# A helical minibinder against a Bacillales DUF7674 protein

A histidine sits at the heart of this site on the DUF7674 domain-containing protein from Bacillales. In the starting design, a minibinder of 65 residues, both helix 1 and helix 3 reached it, while also meeting the hydrophobic and charged residues around it. Every structure and every effect on binding described here was predicted by computation, not measured.

Target sequence: MMNLIYKNIVQEMLKIIPQLLPFYEKELEDLWIKEGEIPPHVAFGNILNPFLMNQLQKQQLTIEDEQLLVRIFIFLENMALSNDVEIRNVVCVTVMARIGDDINVLKNALKYVGNETRRLSREVETLYGRKVNLNILQ

Starting binder sequence: MSPAIKRLKNNLDHILDYLEFAGEDPELAEKAREVIEAMERGDDEEELIAGAIDVLQEFEEMPRR

Each trial applied one or more substitutions to the running best and was compared with it. Substituted positions always belong to the binder.

## Helix 1 and the target surface from E27 to Y128

Trial 1 changed L to Q at position 8, and the design was far inferior by the score. Binder L8, in helix 1, had rested against target L31; with glutamine, the binder could not be placed reliably on the target. A polar amide is probably a poor partner for that leucine, since burying it costs hydrogen bonds to water.

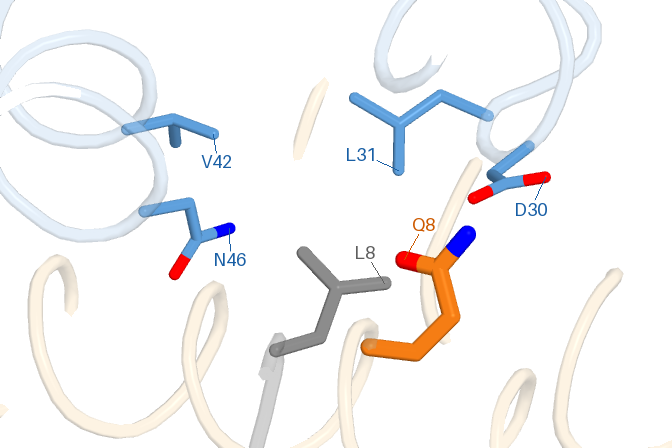
L to Q at position 8 near target D30, L31, V42 and N46, with the old side chain gray, the new one orange and target residues blue. These views use one predicted model apiece and draw its polar contacts as dashes; the discussion ignores those that don't recur across predictions.

In trial 2, R to Y at position 7 underperformed heavily in silico. Binder R7 had formed salt bridges with target E27 and D30 while lying against target N46. The tyrosine variant had no dependable bound arrangement, which suggests that this acidic patch needs a positive charge that a neutral ring cannot supply.

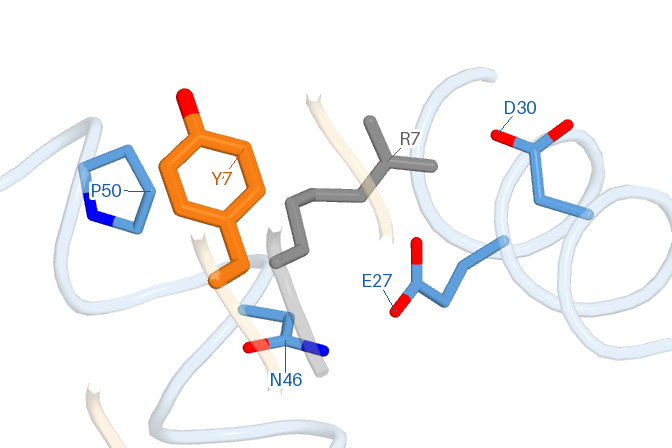
R to Y at position 7, with target E27, D30, N46 and P50.

Trial 3 combined H to W at position 14 with Y to F at position 18 and was predicted to bind much worse. Binder H14 had touched and hydrogen-bonded to target R98, and binder Y18 had covered target V93 and L127. The new complex was too uncertain to assign contacts. The bulk of tryptophan, the missing tyrosine hydroxyl or both could have been responsible.

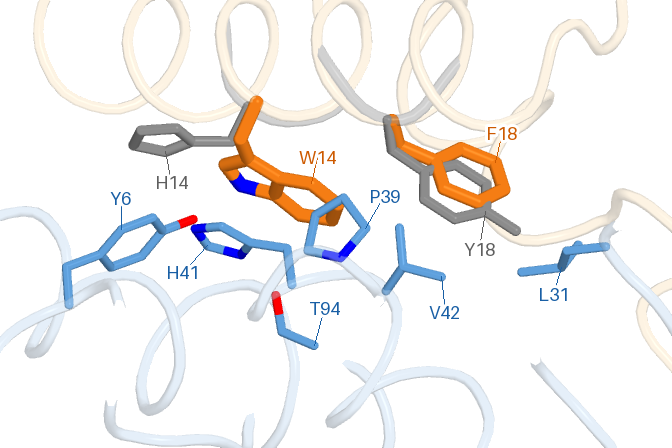
H to W at position 14 and Y to F at position 18, with the old binder overlaid on the new pose near target Y6, L31, P39, H41, V42 and T94.

Trial 4 brought together N to Y at position 10, H to E at position 14 and D to W at position 17; the result was inferior by the score. Binder N10 had only grazed target R98, and binder D17 had done the same with target Y128. Glutamate might in principle have replaced the histidine's hydrogen bond to R98 with a salt bridge, but no trustworthy pose emerged, and the loss cannot be traced to one substitution.

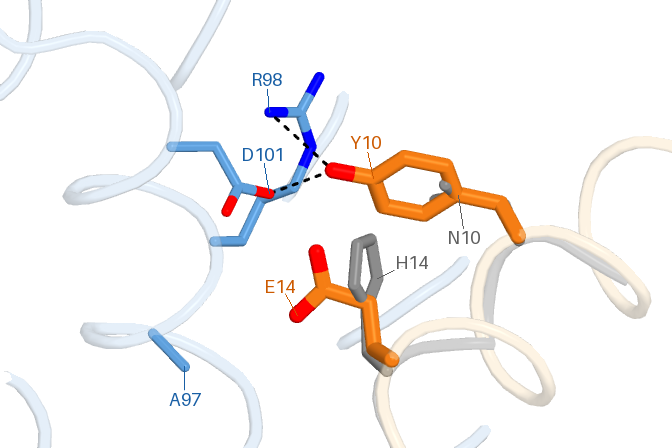
H to E at position 14 and N to Y at position 10, beside target A97, R98 and D101.

## Helix 1 beside target H41, N46 and L31

With N to E at position 11, trial 5 underperformed in silico. Binder N11 had hydrogen-bonded to the backbone of target H41 and to target N46, and without it the binder's placement became uncertain. An asparagine amide both donates and accepts hydrogen bonds. Glutamate is longer and, when charged, only accepts them, so it probably could not serve the same partners.

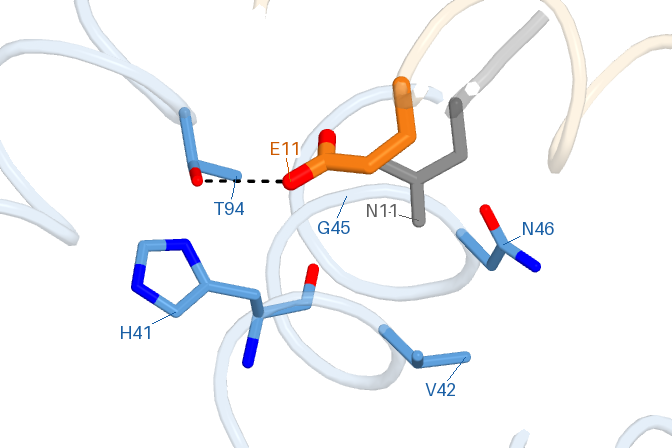
N to E at position 11, among target H41, V42, G45, N46 and T94.

Trial 6, N to S at position 11, was far inferior by the score. It too left no convincing complex in place of the one with hydrogen bonds to target H41 and N46. Serine is polar but likely too short to span those partners, implying that reach and geometry matter here as well as polarity.

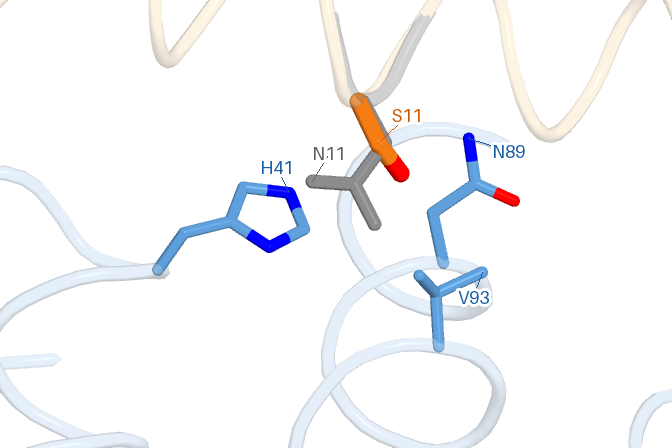
N to S at position 11, with the old binder overlaid on the new pose and target H41, N89 and V93 drawn.

Trial 7 paired N to H at position 11 with R to V at position 65, and predicted binding was worse. The binder had no well-defined position afterward. Its terminal R65 had made no lasting target contact, so the likelier cause was an imidazole ring failing to reproduce the asparagine's bonds to target H41 and N46, although the substitutions were not separated.

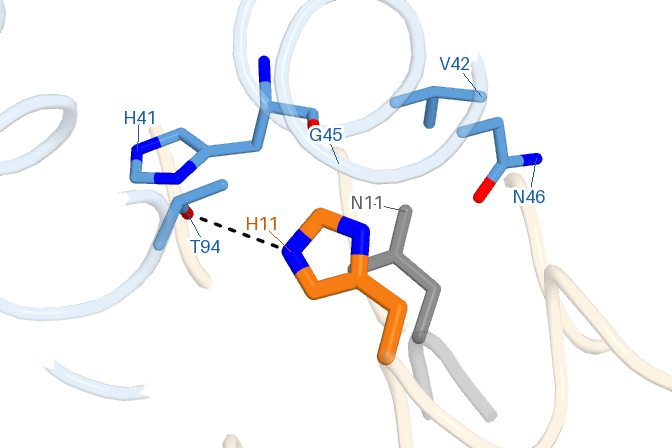
N to H at position 11, with target H41, V42, G45, N46 and T94.

In trial 8, L to Y at position 8 and R to L at position 64 together underperformed in silico. Binder L8 had met target L31, while binder R64, at the end of helix 3, had only brushed target V85, E86 and N89. The variant's contacts could not be read with confidence. Tyrosine may be too large or polar for the space beside L31, though the second substitution clouds that reading.

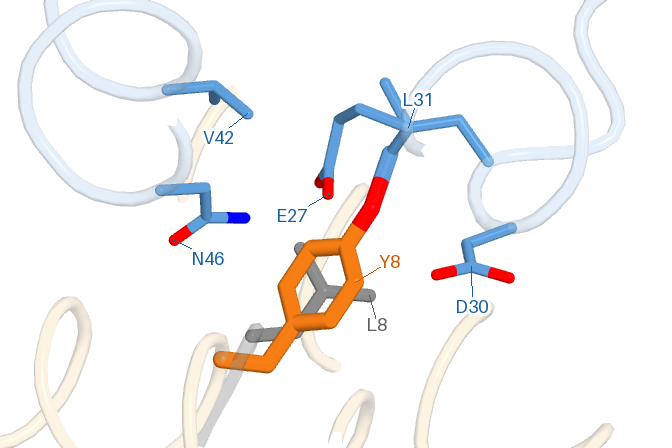
L to Y at position 8, near target E27, D30, L31, V42 and N46.

## Helix 1 against target V93, L127 and Y128

Trial 9 made F to Y at position 21 and R to K at position 65, and it was about level with the running best by the score. Binder Y21 lay against target L127 and Y128 just as the phenylalanine had, and position 65 still found no steady partner. The ring seems to provide the contact, with little effect from the hydroxyl. The starting design remained the running best.

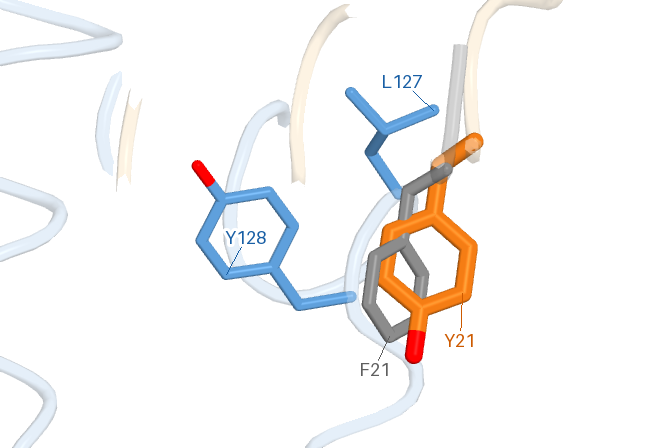
F to Y at position 21, beside target L127 and Y128.

Trial 10 combined L to I at position 8, H to T at position 14 and R to L at position 64, and it outperformed the running best in silico. Binder I8 only skimmed target L31 and N46. Binder T14 gave up the hydrogen bond to target R98 for light contact with target V93, T94, A97, R98 and Y128, and binder L64 settled against target N89.

Elsewhere, binder Y18 gained a backbone hydrogen bond with target Y128, and binder E45 and I49 gained contact with target W32. The smaller threonine may have let helix 1 seat more comfortably, but no substitution was isolated. All three were carried forward.

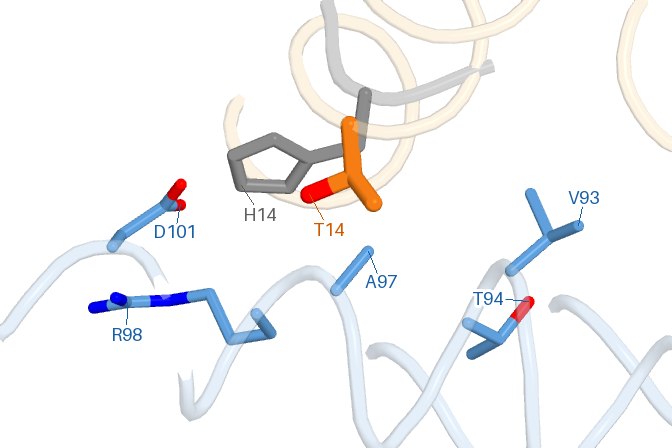
H to T at position 14, with target V93, T94, A97, R98 and D101.

## Helix 3 over target H41, V42 and N89

Trial 11 changed I to L at position 8 and L to K at position 64, giving a design that was superior by the score and became the running best. The restored binder L8 made fuller contact with target L31. Binder K64 kept the contact with target N89 and also reached target H41, as a long, flexible side chain can. Contacts of binder E45 with target W32 and binder I53 with target I33 were lost. Either substitution, or both, could explain the gain.

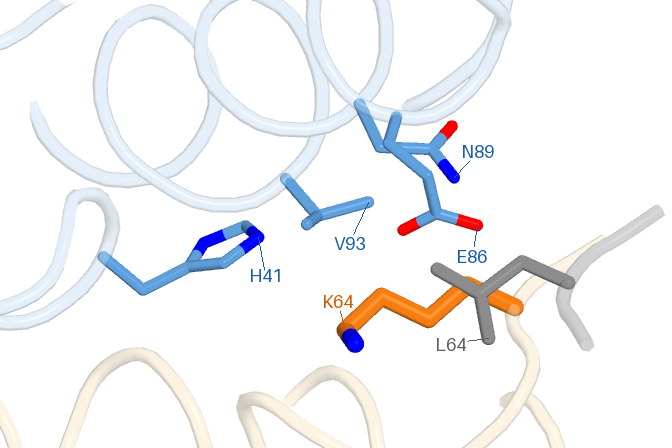
L to K at position 64, near target H41, E86, N89 and V93.

In trial 12, the design with L to F at position 56 was predicted to bind better, and the substitution was kept. Binder L56 had touched target V42, whereas phenylalanine covered both V42 and H41. Binder E60 gained packing against target Y6 while losing its contacts with target P39 and H41, including a hydrogen bond to the H41 backbone. A broad aromatic face against the histidine apparently outweighed those losses.

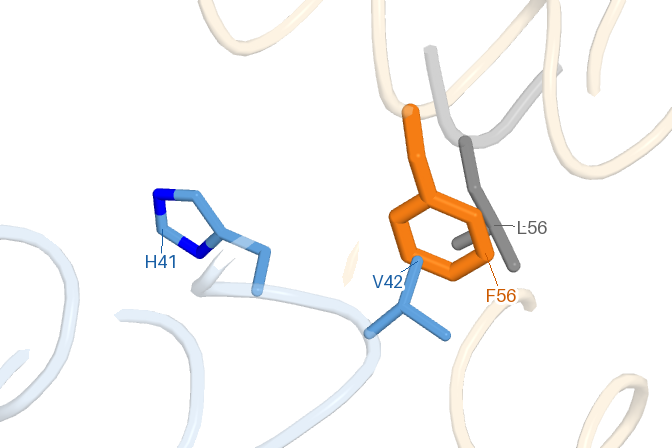
L to F at position 56, beside target H41 and V42.

Trial 13, N to G at position 10 with P to L at position 63, outperformed the running best in silico, and both substitutions were carried forward. Position 10 had no steady target contact before or after. Binder P63 had none either, but leucine reached target E86 and N89. Binder F59 also gained contact with N89, while binder K64 lost a salt bridge with E86. Added packing and the removal of a proline from helix 3 are plausible reasons for the gain, though a contribution from glycine cannot be excluded.

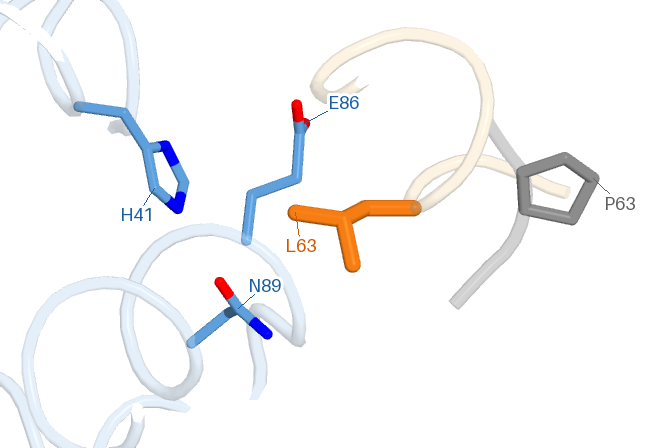
P to L at position 63, with target H41, E86 and N89.

Trial 14 changed F to I at position 56 and was far inferior by the score. Isoleucine still touched target H41 and V42. Binder Q57 gained contact with target P39 and binder E60 with target H41, while binder N11 lost its packing against target G45. These shifts do not readily explain so large a drop. Since both leucine and phenylalanine served here, isoleucine's branching next to the backbone may have been the difficulty.

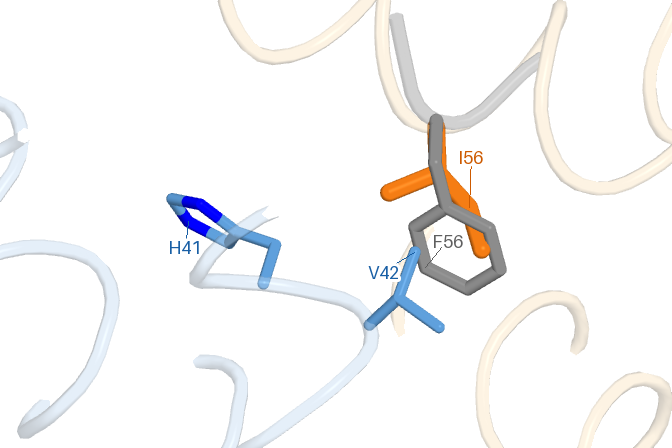
F to I at position 56, beside target H41 and V42.

## The target-facing side of helix 1

With Y to T at position 18, trial 15 underperformed by a wide margin in silico. Binder Y18 had spanned target V93 and L127 and shared a backbone hydrogen bond with target Y128. The threonine variant could not be positioned with any assurance, probably because its short side chain left that hydrophobic patch uncovered.

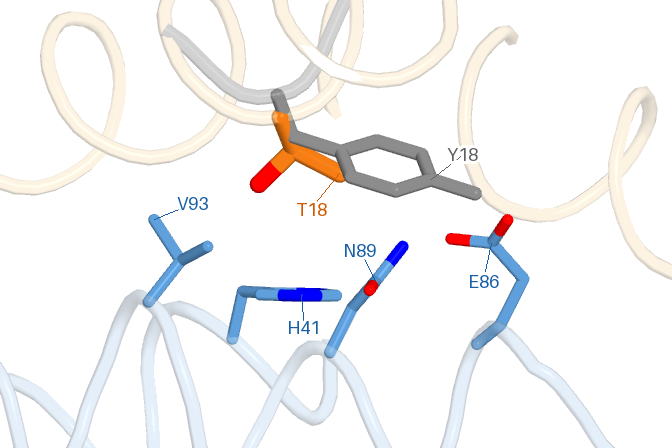
Y to T at position 18, with the old binder overlaid on the new pose near target H41, E86, N89 and V93.

Trial 16 made L to Q at position 8, N to Y at position 11 and K to R at position 64; predicted binding was much worse. Binder L8 had contacted target L31, binder N11 had engaged target H41, G45 and N46, and binder K64 had leaned on target E86. No reliable complex remained. Glutamine had already been damaging alone, and tyrosine probably could not fit the asparagine's niche, but the share of each substitution is unknown.

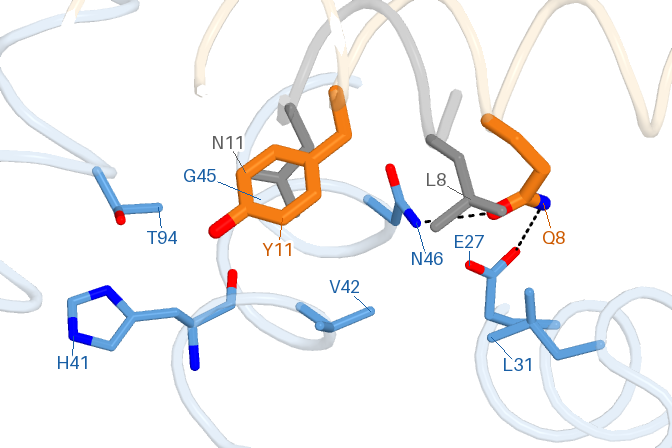
N to Y at position 11 and L to Q at position 8, among target E27, L31, H41, V42, G45, N46 and T94.

In trial 17, N to H at position 11 came with F to M at position 59, and the design was far inferior by the score. The substitutions removed both the amide that bonded to target H41 and N46 and the ring that lay on target H41 and N89, leaving the binding mode unresolved. The result agrees with the other replacements of binder N11, but says little about methionine alone.

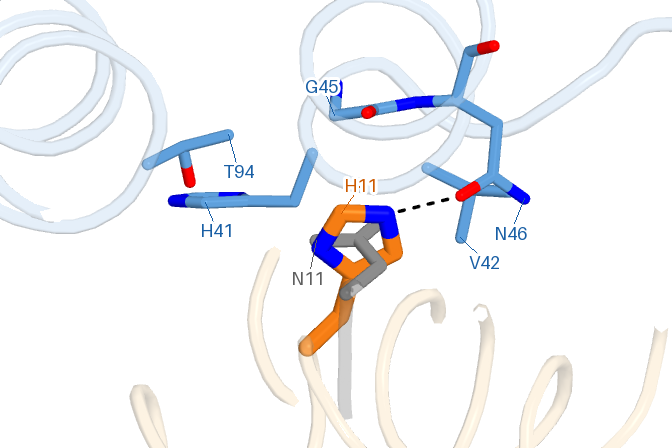
N to H at position 11, near target H41, V42, G45, N46 and T94.

## The whole interface

The best design overall came from trial 13. It was far superior to the start by the score and had a confidently predicted interface. Its net substitutions were N to G at position 10, H to T at position 14, L to F at position 56, P to L at position 63 and R to K at position 64.

Final binder sequence: MSPAIKRLKGNLDTILDYLEFAGEDPELAEKAREVIEAMERGDDEEELIAGAIDVFQEFEEMLKR

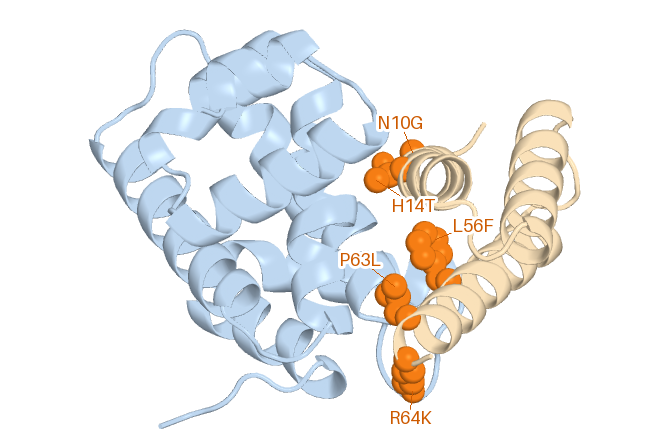
The final complex, with the target pale blue, the binder pale orange and side chains that differ from the start as orange spheres.

On binder helix 1, the predictions favored arginine at position 7 for target E27 and D30, an aliphatic residue such as leucine at 8 for target L31, and asparagine at 11 for target H41, G45 and N46. The target patch of V93, L127 and Y128 suited tyrosine at 18 and either phenylalanine or tyrosine at 21. Threonine at 14 was favored as part of a combination, and the hydrogen bond to target R98 was dispensable.

On helix 3, the clearest preference was phenylalanine at 56, over target H41 and V42. Binder F59, L63 and K64 extended the interface across target H41, E86 and N89, and binder E60 hydrogen-bonded to target Y6, although none was tested alone. The predictions argued against replacing binder N11, removing the charge at 7, placing a polar residue at 8, shrinking the side chain at 18 or using isoleucine at 56.